# An antibody Fv against a SpoVG family protein

The site on this SpoVG family protein, from an unclassified Eubacterium, poses a mixed chemical problem. Exposed aromatic and aliphatic groups lie among charges of both signs, so a binder has to cover greasy surface without leaving polar groups stranded. The effects on binding described here, like the structures, come from prediction rather than experiment.

Target sequence: MNISCEPRNIRILSSNGNRLATASITIDGAFVVRNLSLMNGSKGMFVNMPQQKGVDDKGNTKYYDIAFPLTAELRTAISEAVIGAYKERLKELQTNAAHDDTHSEANTSAEDYEEDDVNERF

Starting Fv: VH: QVQLQQSGAELVRAGSSVKMSCKASGYDFTYTFMNWVKQRPGQGLEWIGYILAEIGFVSYNEKFKGKTTLTVDRSSSTAYMQLRSLTSEDAAVYFCARASGGYSEFSFFYMSSWGQGTTLTVSS VL: DIQMTQTTSSLSASLGDRVTISCRASQDVHKFLNWYQQKPDGTVKLLIYYADDLESGVPSRFSGSGSGTDYSLTISNLEHEDIATYFCQQSFSYVLTFGGGTKLEIK

Predicted complex (target, then binder):
Amino acid sequence: MNISCEPRNIRILSSNGNRLATASITIDGAFVVRNLSLMNGSKGMFVNMPQQKGVDDKGNTKYYDIAFPLTAELRTAISEAVIGAYKERLKELQTNAAHDDTHSEANTSAEDYEEDDVNERF
Amino acid sequence: QVQLQQSGAELVRAGSSVKMSCKASGYDFTYTFMNWVKQRPGQGLEWIGYILAEIGFVSYNEKFKGKTTLTVDRSSSTAYMQLRSLTSEDAAVYFCARASGGYSEFSFFYMSSWGQGTTLTVSS
Amino acid sequence: DIQMTQTTSSLSASLGDRVTISCRASQDVHKFLNWYQQKPDGTVKLLIYYADDLESGVPSRFSGSGSGTDYSLTISNLEHEDIATYFCQQSFSYVLTFGGGTKLEIK
Repeated sequence: MNISCEPRNIRILSSNGNRLATASITIDGAFVVRNLSLMNGSKGMFVNMPQQKGVDDKGNTKYYDIAFPLTAELRTAISEAVIGAYKERLKELQTNAAHDDTHSEANTSAEDYEEDDVNERF
Repeated sequence: QVQLQQSGAELVRAGSSVKMSCKASGYDFTYTFMNWVKQRPGQGLEWIGYILAEIGFVSYNEKFKGKTTLTVDRSSSTAYMQLRSLTSEDAAVYFCARASGGYSEFSFFYMSSWGQGTTLTVSS
Repeated sequence: DIQMTQTTSSLSASLGDRVTISCRASQDVHKFLNWYQQKPDGTVKLLIYYADDLESGVPSRFSGSGSGTDYSLTISNLEHEDIATYFCQQSFSYVLTFGGGTKLEIK
């Protein structure tokens, strides 16, 4: 199974929260998953799957992964792809800043997610 | 409080089938994985497979794929394991064990709660 | 399949001792390594997940460590209720596998 993530698929967020960016991945060049979240946790960076806010049987707020890997091996591959693309995206922004242009497209998807909209790190 | 109550001990003739149950309570059954584990006398633990209750998806250890069928009844929060064509090799204690979870993919990968086990004896 | 090896099958120690149980994986399991306790009556419970995270309600005298292929469970200040068999288990690959177990007895 081939997981790909390109720097252009990374949307860096300007918020003060633990959510660093959103990402999109492609599986086998054939299936796109959007709204993965790159998080800054106490044990380092990690990647959350796209989540939907809902309620449990007792009416309490819960977040449900709407797409997720069924193995830790696949989750590791997804996390590495996203983190790698994020690092490349940061290099691109540093190069563009040295060119003295800060293009606004890097920040156009800045719907800040509140903590209650995204699952906390493990 | 999470509880997994397994059906009682079984004595079954070789060549026949048995279906055992694991009734869950104290958590949202739909979004977790139910694992099944075999333990023969004097041997360690052996993973049979899991079922994701939400969609009925089953991942089997290849060793058990022709031997076992895992199912769920979401309305009763009960998981089932059927063993077919029983032999003496199937005599064991069988555990159900749920992954804690729902929010974190890492939760799917450890068995946070275990049933008490169902002892299967196979007669010739 | 990833093979999990616990080379020590049984271990004898005194109350108050510190014991370490080793577990080796046949390949890197990226800390997806869990520890379970099976009491003599057959009941099983989770102690440690993700190599070193303590399950809720488990005494702090239990700890886990390791990375890559080499992992260990440490029990400090051994107590009578710690008489059990301890199993490591990897959950990195889609086929979950257990070590052979280490039976702990108190002298």

Numbering runs sequentially along each chain. Binder residues are marked VH or VL, and all others belong to the target. Each step is compared with the parent sequence, the best design up to that point.

Initially, VH Phe33 and Phe57 cover Leu70, while VH Phe109, VL Phe32 and VL Phe92 gather around helical Ala72. VL Asp53 forms a salt bridge with Lys43.

## The strand edge and the Leu70 loop

The first step changes VH glycine 102 to phenylalanine, tyrosine 103 to arginine and glutamate 105 to aspartate, with no appreciable change in predicted binding. The new ring lies against Lys62 and Tyr64, but the arginine gives up the tyrosine's Lys62 contact and the shorter aspartate no longer reaches Arg75. Gains and losses may cancel, and the parent sequence stays.

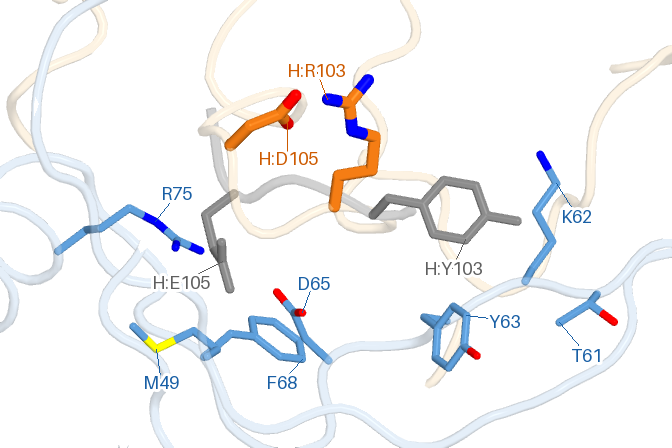
VH tyrosine 103 to arginine and glutamate 105 to aspartate near Lys62, Asp65 and Arg75, with old side chains gray, new ones orange and target residues blue. Dashes in these pictures mark polar contacts in a single prediction; a bond that most other predictions lack is treated as absent in the text.

Mutating VH tyrosine 31 to glutamate and leucine 52 to phenylalanine is predicted to impair binding. The tyrosine rests on Tyr64 in the parent, and the leucine grazes Phe68. The variant cannot be placed reliably, so contacts offer no explanation.

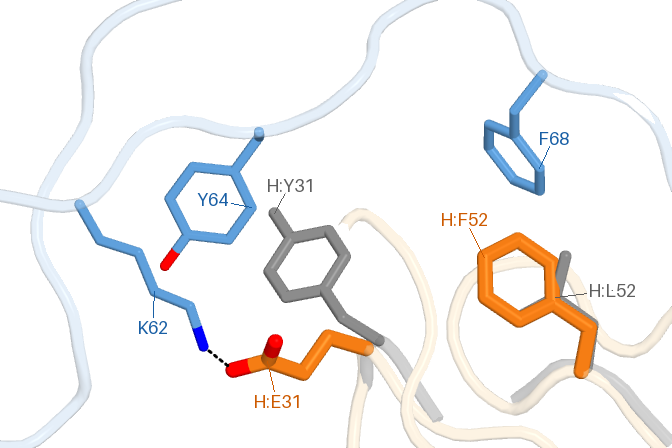
VH tyrosine 31 to glutamate and leucine 52 to phenylalanine, with Lys62, Tyr64 and Phe68.

With VH tyrosine 50 to methionine and serine 104 to asparagine, the Fv is expected to be a much weaker binder. Again no dependable pose emerges. The tyrosine only brushes Leu70 and the serine has no stable contact, so any damage may be indirect, perhaps through loop conformation.

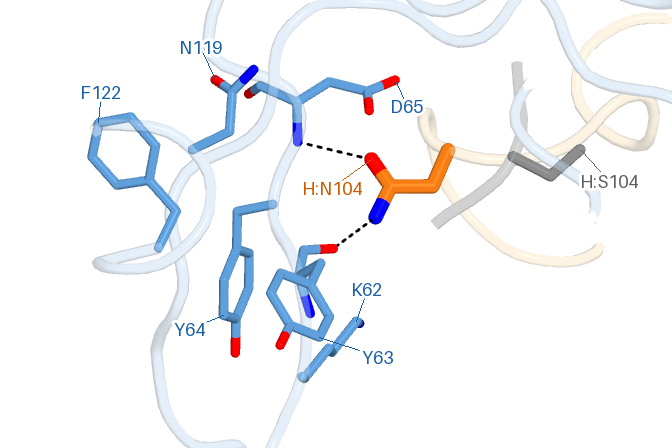
VH serine 104 to asparagine, with Tyr64, Asp65, Asn119 and Phe122.

## Arg75 and the helix face

VH glutamate 105 to proline, together with phenylalanine 106 to tyrosine, is predicted to improve binding. Position 105 keeps its contact with Arg75 and adds a backbone hydrogen bond to it, while the tyrosine settles against Arg75 and Phe122, where phenylalanine had only skimmed the arginine. Proline may hold the loop in a shape that presents its carbonyl, though either mutation could be responsible. Both enter the parent sequence.

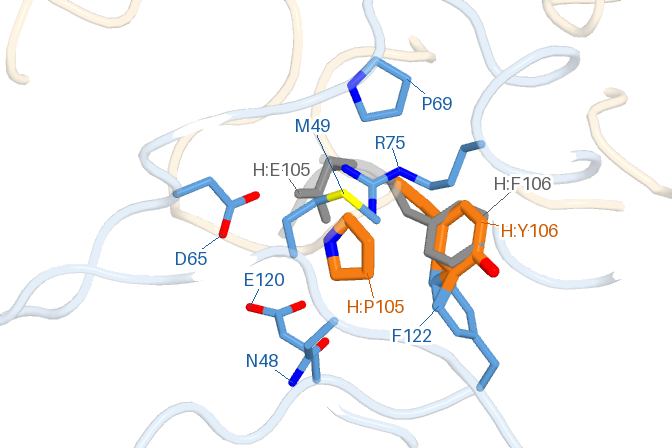
VH glutamate 105 to proline and phenylalanine 106 to tyrosine, with Asp65, Arg75 and Phe122.

The next step combines VH tyrosine 103 to glycine, VH tyrosine 106 back to phenylalanine and VL aspartate 52 to serine, and is expected to give a weaker binder. Contacts with Lys62 and Phe122 disappear, along with a marginal one to Lys43. The pose also moves, taking VH Phe109 off Thr71 and Ala72, which suggests that the outer contacts help seat the centre.

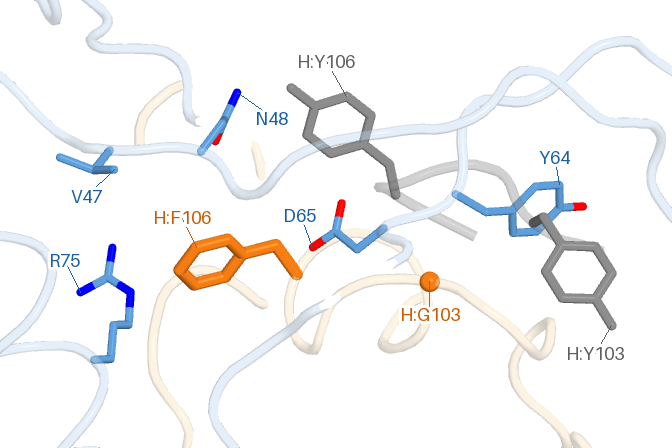
VH tyrosine 103 to glycine and tyrosine 106 to phenylalanine near Tyr64, Asp65 and Arg75, with the old binder superimposed on the new pose.

Predicted binding improves with VH phenylalanine 109 to tyrosine, VL phenylalanine 32 to tryptophan and VL tyrosine 94 to serine. VH Tyr109 still covers Thr71 and Ala72, now lies along Arg75, and hydrogen bonds to both that arginine and the Pro69 backbone. VL Trp32 extends from Ala72 to Arg75 and hydrogen bonds to Thr76. VL position 94 stays marginal at Thr71, and VH Phe33 gains contact with Phe68. Rings bearing a polar group probably suit this face because hydrogen-bonding partners border its small nonpolar patch. All three mutations are carried forward.

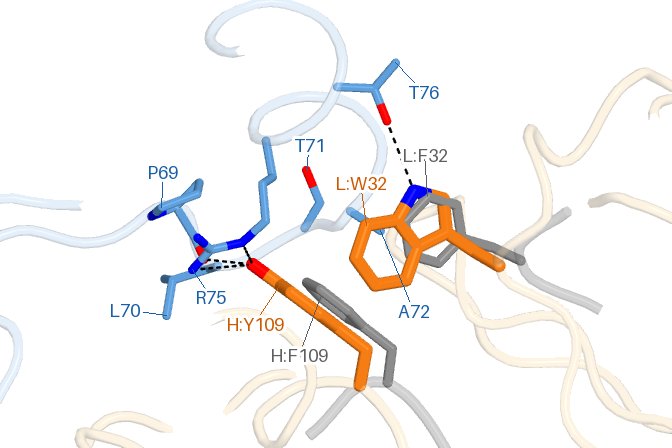
VH phenylalanine 109 to tyrosine and VL phenylalanine 32 to tryptophan, with Pro69, Ala72, Arg75 and Thr76.

Changing VH tyrosine 103 to asparagine, VL phenylalanine 92 to arginine and VL serine 94 to phenylalanine is predicted to impair binding severely. The asparagine loses the ring's seat on Lys62 and Tyr64. The arginine keeps the backbone hydrogen bond to Glu73 but stops covering Ala72 and Glu73, and makes no salt bridge. The added phenylalanine finds no lasting partner. The shifted pose brings new contacts at Phe46 and Lys43, apparently too little to make up for the lost rings.

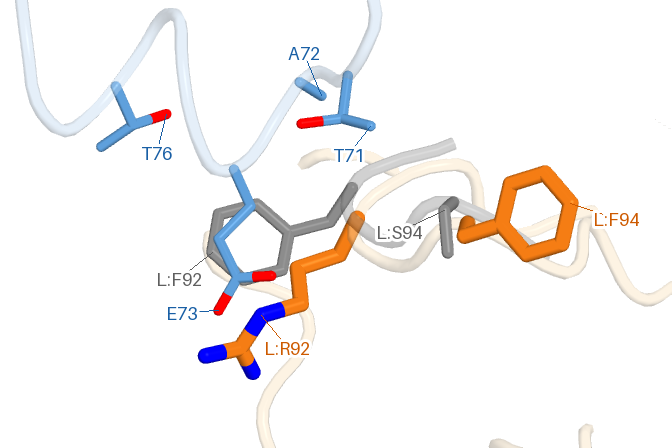
VL phenylalanine 92 to arginine and serine 94 to phenylalanine, with Thr71, Ala72 and Glu73.

A weaker binder is expected from VH serine 104 to alanine, proline 105 to serine and tyrosine 109 to methionine. The alanine drops a faint Arg121 contact, while the new serine hydrogen bonds to Asp65 and Arg75. Methionine still covers Thr71 and Ala72 but loses the tyrosine's interactions with Pro69 and Arg75, and VH Phe108 leaves Phe68. Nonpolar bulk alone may be insufficient here, although the loss of proline could also matter.

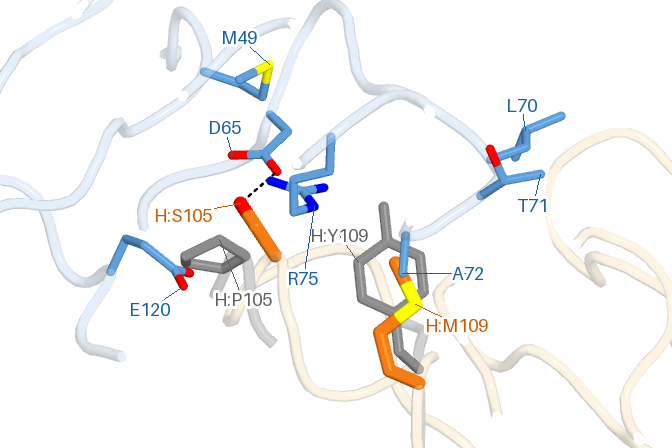
VH tyrosine 109 to methionine and proline 105 to serine, with Asp65, Thr71, Ala72 and Arg75.

## Asp65 and Tyr64

VH glycine 56 to aspartate, serine 104 to threonine and phenylalanine 108 to arginine are together predicted to improve binding. Neither the aspartate nor the threonine engages the target consistently. The arginine keeps the phenylalanine's contact with Phe68 and adds a salt bridge to Asp65. That is the likeliest source of the gain, despite bringing positive charge near Arg75, but it is not tested alone. This variant becomes the parent sequence.

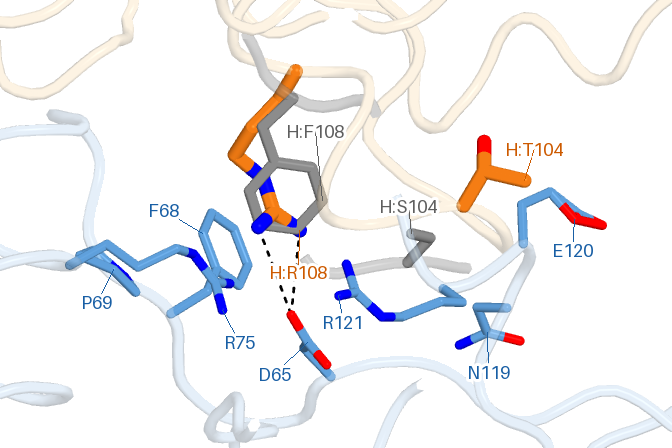
VH phenylalanine 108 to arginine and serine 104 to threonine, with Asp65, Phe68 and Arg75.

Predicted binding is essentially unchanged by VH tyrosine 31 to asparagine, glycine 101 to asparagine and glycine 102 to tyrosine. Positions 31 and 102 go from glancing to close contact with Tyr64, and 101 now brushes Phe68. However, VH Tyr103 comes away from Lys62 and Tyr64. As in the first step, a ring at 102 seems to substitute for the one at 103, and the parent is retained.

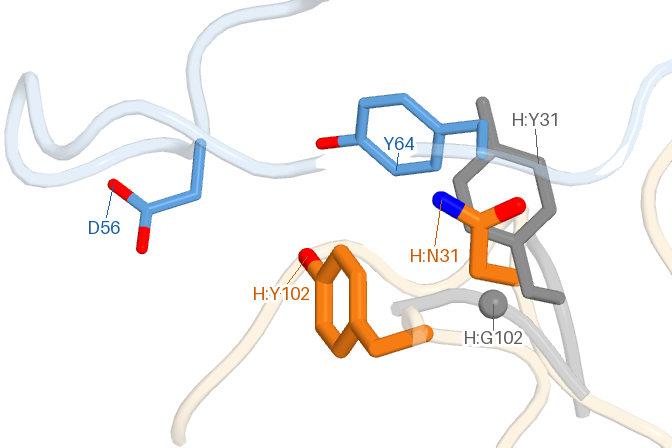
VH glycine 102 to tyrosine and tyrosine 31 to asparagine, with Asp56 and Tyr64.

## The rings around Ala72 and the rim

VH tyrosine 50 to glycine, VH tyrosine 109 to asparagine and VL phenylalanine 92 to proline are expected to make a far weaker binder. No trustworthy pose remains to inspect. The mutations remove rings that flank Ala72 in the parent, and proline lacks the amide hydrogen that the backbone bond to Glu73 may need.

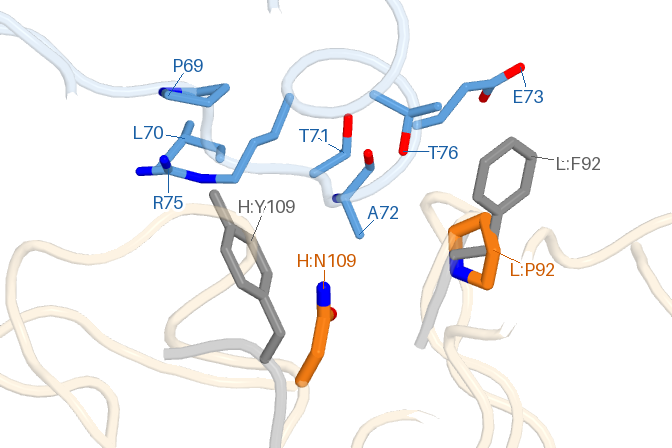
VH tyrosine 109 to asparagine and VL phenylalanine 92 to proline near Pro69, Ala72 and Glu73, with the variant superimposed on the parent's pose.

Combining VH tyrosine 31 to asparagine, VL serine 91 to alanine and VL phenylalanine 92 to tyrosine leaves predicted binding about level. VH position 31 loses its slight touch on Tyr64, and VL position 91 remains at the fringe of Ala72. The tyrosine reproduces the phenylalanine's contacts with Ala72 and Glu73, backbone hydrogen bond included. Nothing is adopted.

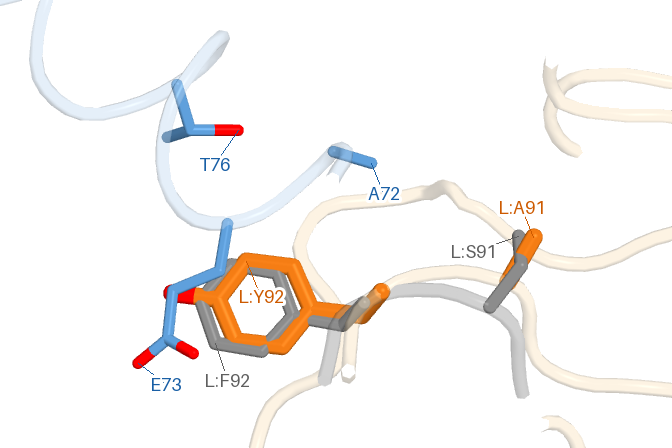
VL phenylalanine 92 to tyrosine and serine 91 to alanine, with Ala72, Glu73 and Thr76.

VH phenylalanine 57 to histidine, paired with VL phenylalanine 92 to tyrosine, is expected to bind about as well as the parent, which stays. Histidine lies against Leu70 as phenylalanine does, and the tyrosine again preserves its predecessor's contacts. Both positions appear to accept a more polar ring.

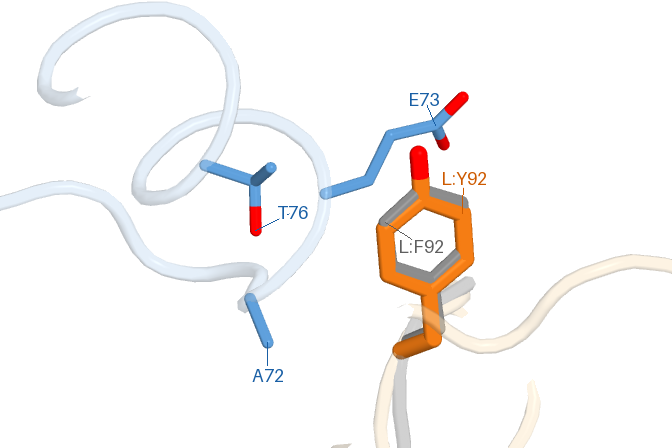
VL phenylalanine 92 to tyrosine, with Ala72, Glu73 and Thr76.

Mutating VH aspartate 28 to alanine, VH tyrosine 50 to histidine and VL tyrosine 50 to asparagine is predicted to impair binding greatly. Alanine removes a negative charge near Asp57, but asparagine removes a ring that lies on Phe122, and the pose becomes too uncertain to interpret. Every replacement of VH Tyr50 has now accompanied a large predicted loss. Given its slight contact with Leu70, it may support the binder's own loops, though it is never changed alone.

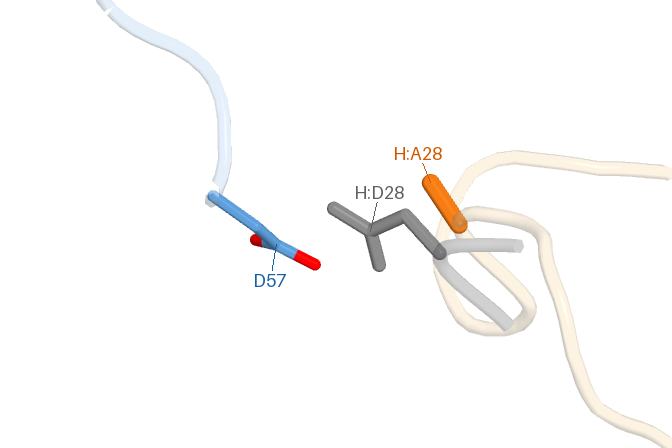
VH aspartate 28 to alanine near Asp57, with the variant superimposed on the parent's pose.

## The complete interface

The best design is the parent sequence established in step nine. It is expected to be a much stronger binder than the starting Fv, and its interface is modelled with confidence.

Final Fv: VH: QVQLQQSGAELVRAGSSVKMSCKASGYDFTYTFMNWVKQRPGQGLEWIGYILAEIDFVSYNEKFKGKTTLTVDRSSSTAYMQLRSLTSEDAAVYFCARASGGYTPYSRYYMSSWGQGTTLTVSS VL: DIQMTQTTSSLSASLGDRVTISCRASQDVHKWLNWYQQKPDGTVKLLIYYADDLESGVPSRFSGSGSGTDYSLTISNLEHEDIATYFCQQSFSSVLTFGGGTKLEIK

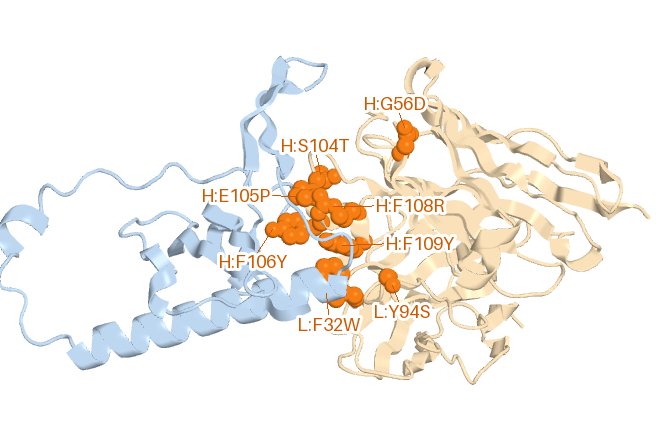
The whole final complex, with the target pale blue, the binder pale orange and side chains that differ from the start as orange spheres.

The predictions favor an aromatic enclosure around Ala72 and Arg75: tyrosine at VH 109 to reach the Pro69 backbone, tryptophan at VL 32 to hydrogen bond with Thr76, and phenylalanine or tyrosine at VL 92 against Glu73. Further out, they favor rings at VH 33 and 57 for Leu70, VH 103 for Lys62 and Tyr64, and VH 106 and VL 50 for Phe122. Proline at VH 105 may help shape the loop. Charge fits where it has a partner, as VH Arg108 does in Asp65, and VL Asp52 and Asp53 do in Lys43.

With the caveat that mutations always come in groups, the predictions argue against replacing VH Tyr50, trading the rings at VH 109 or VL 92 for nonaromatic side chains, or removing VH Tyr103 without another ring to cover the strand.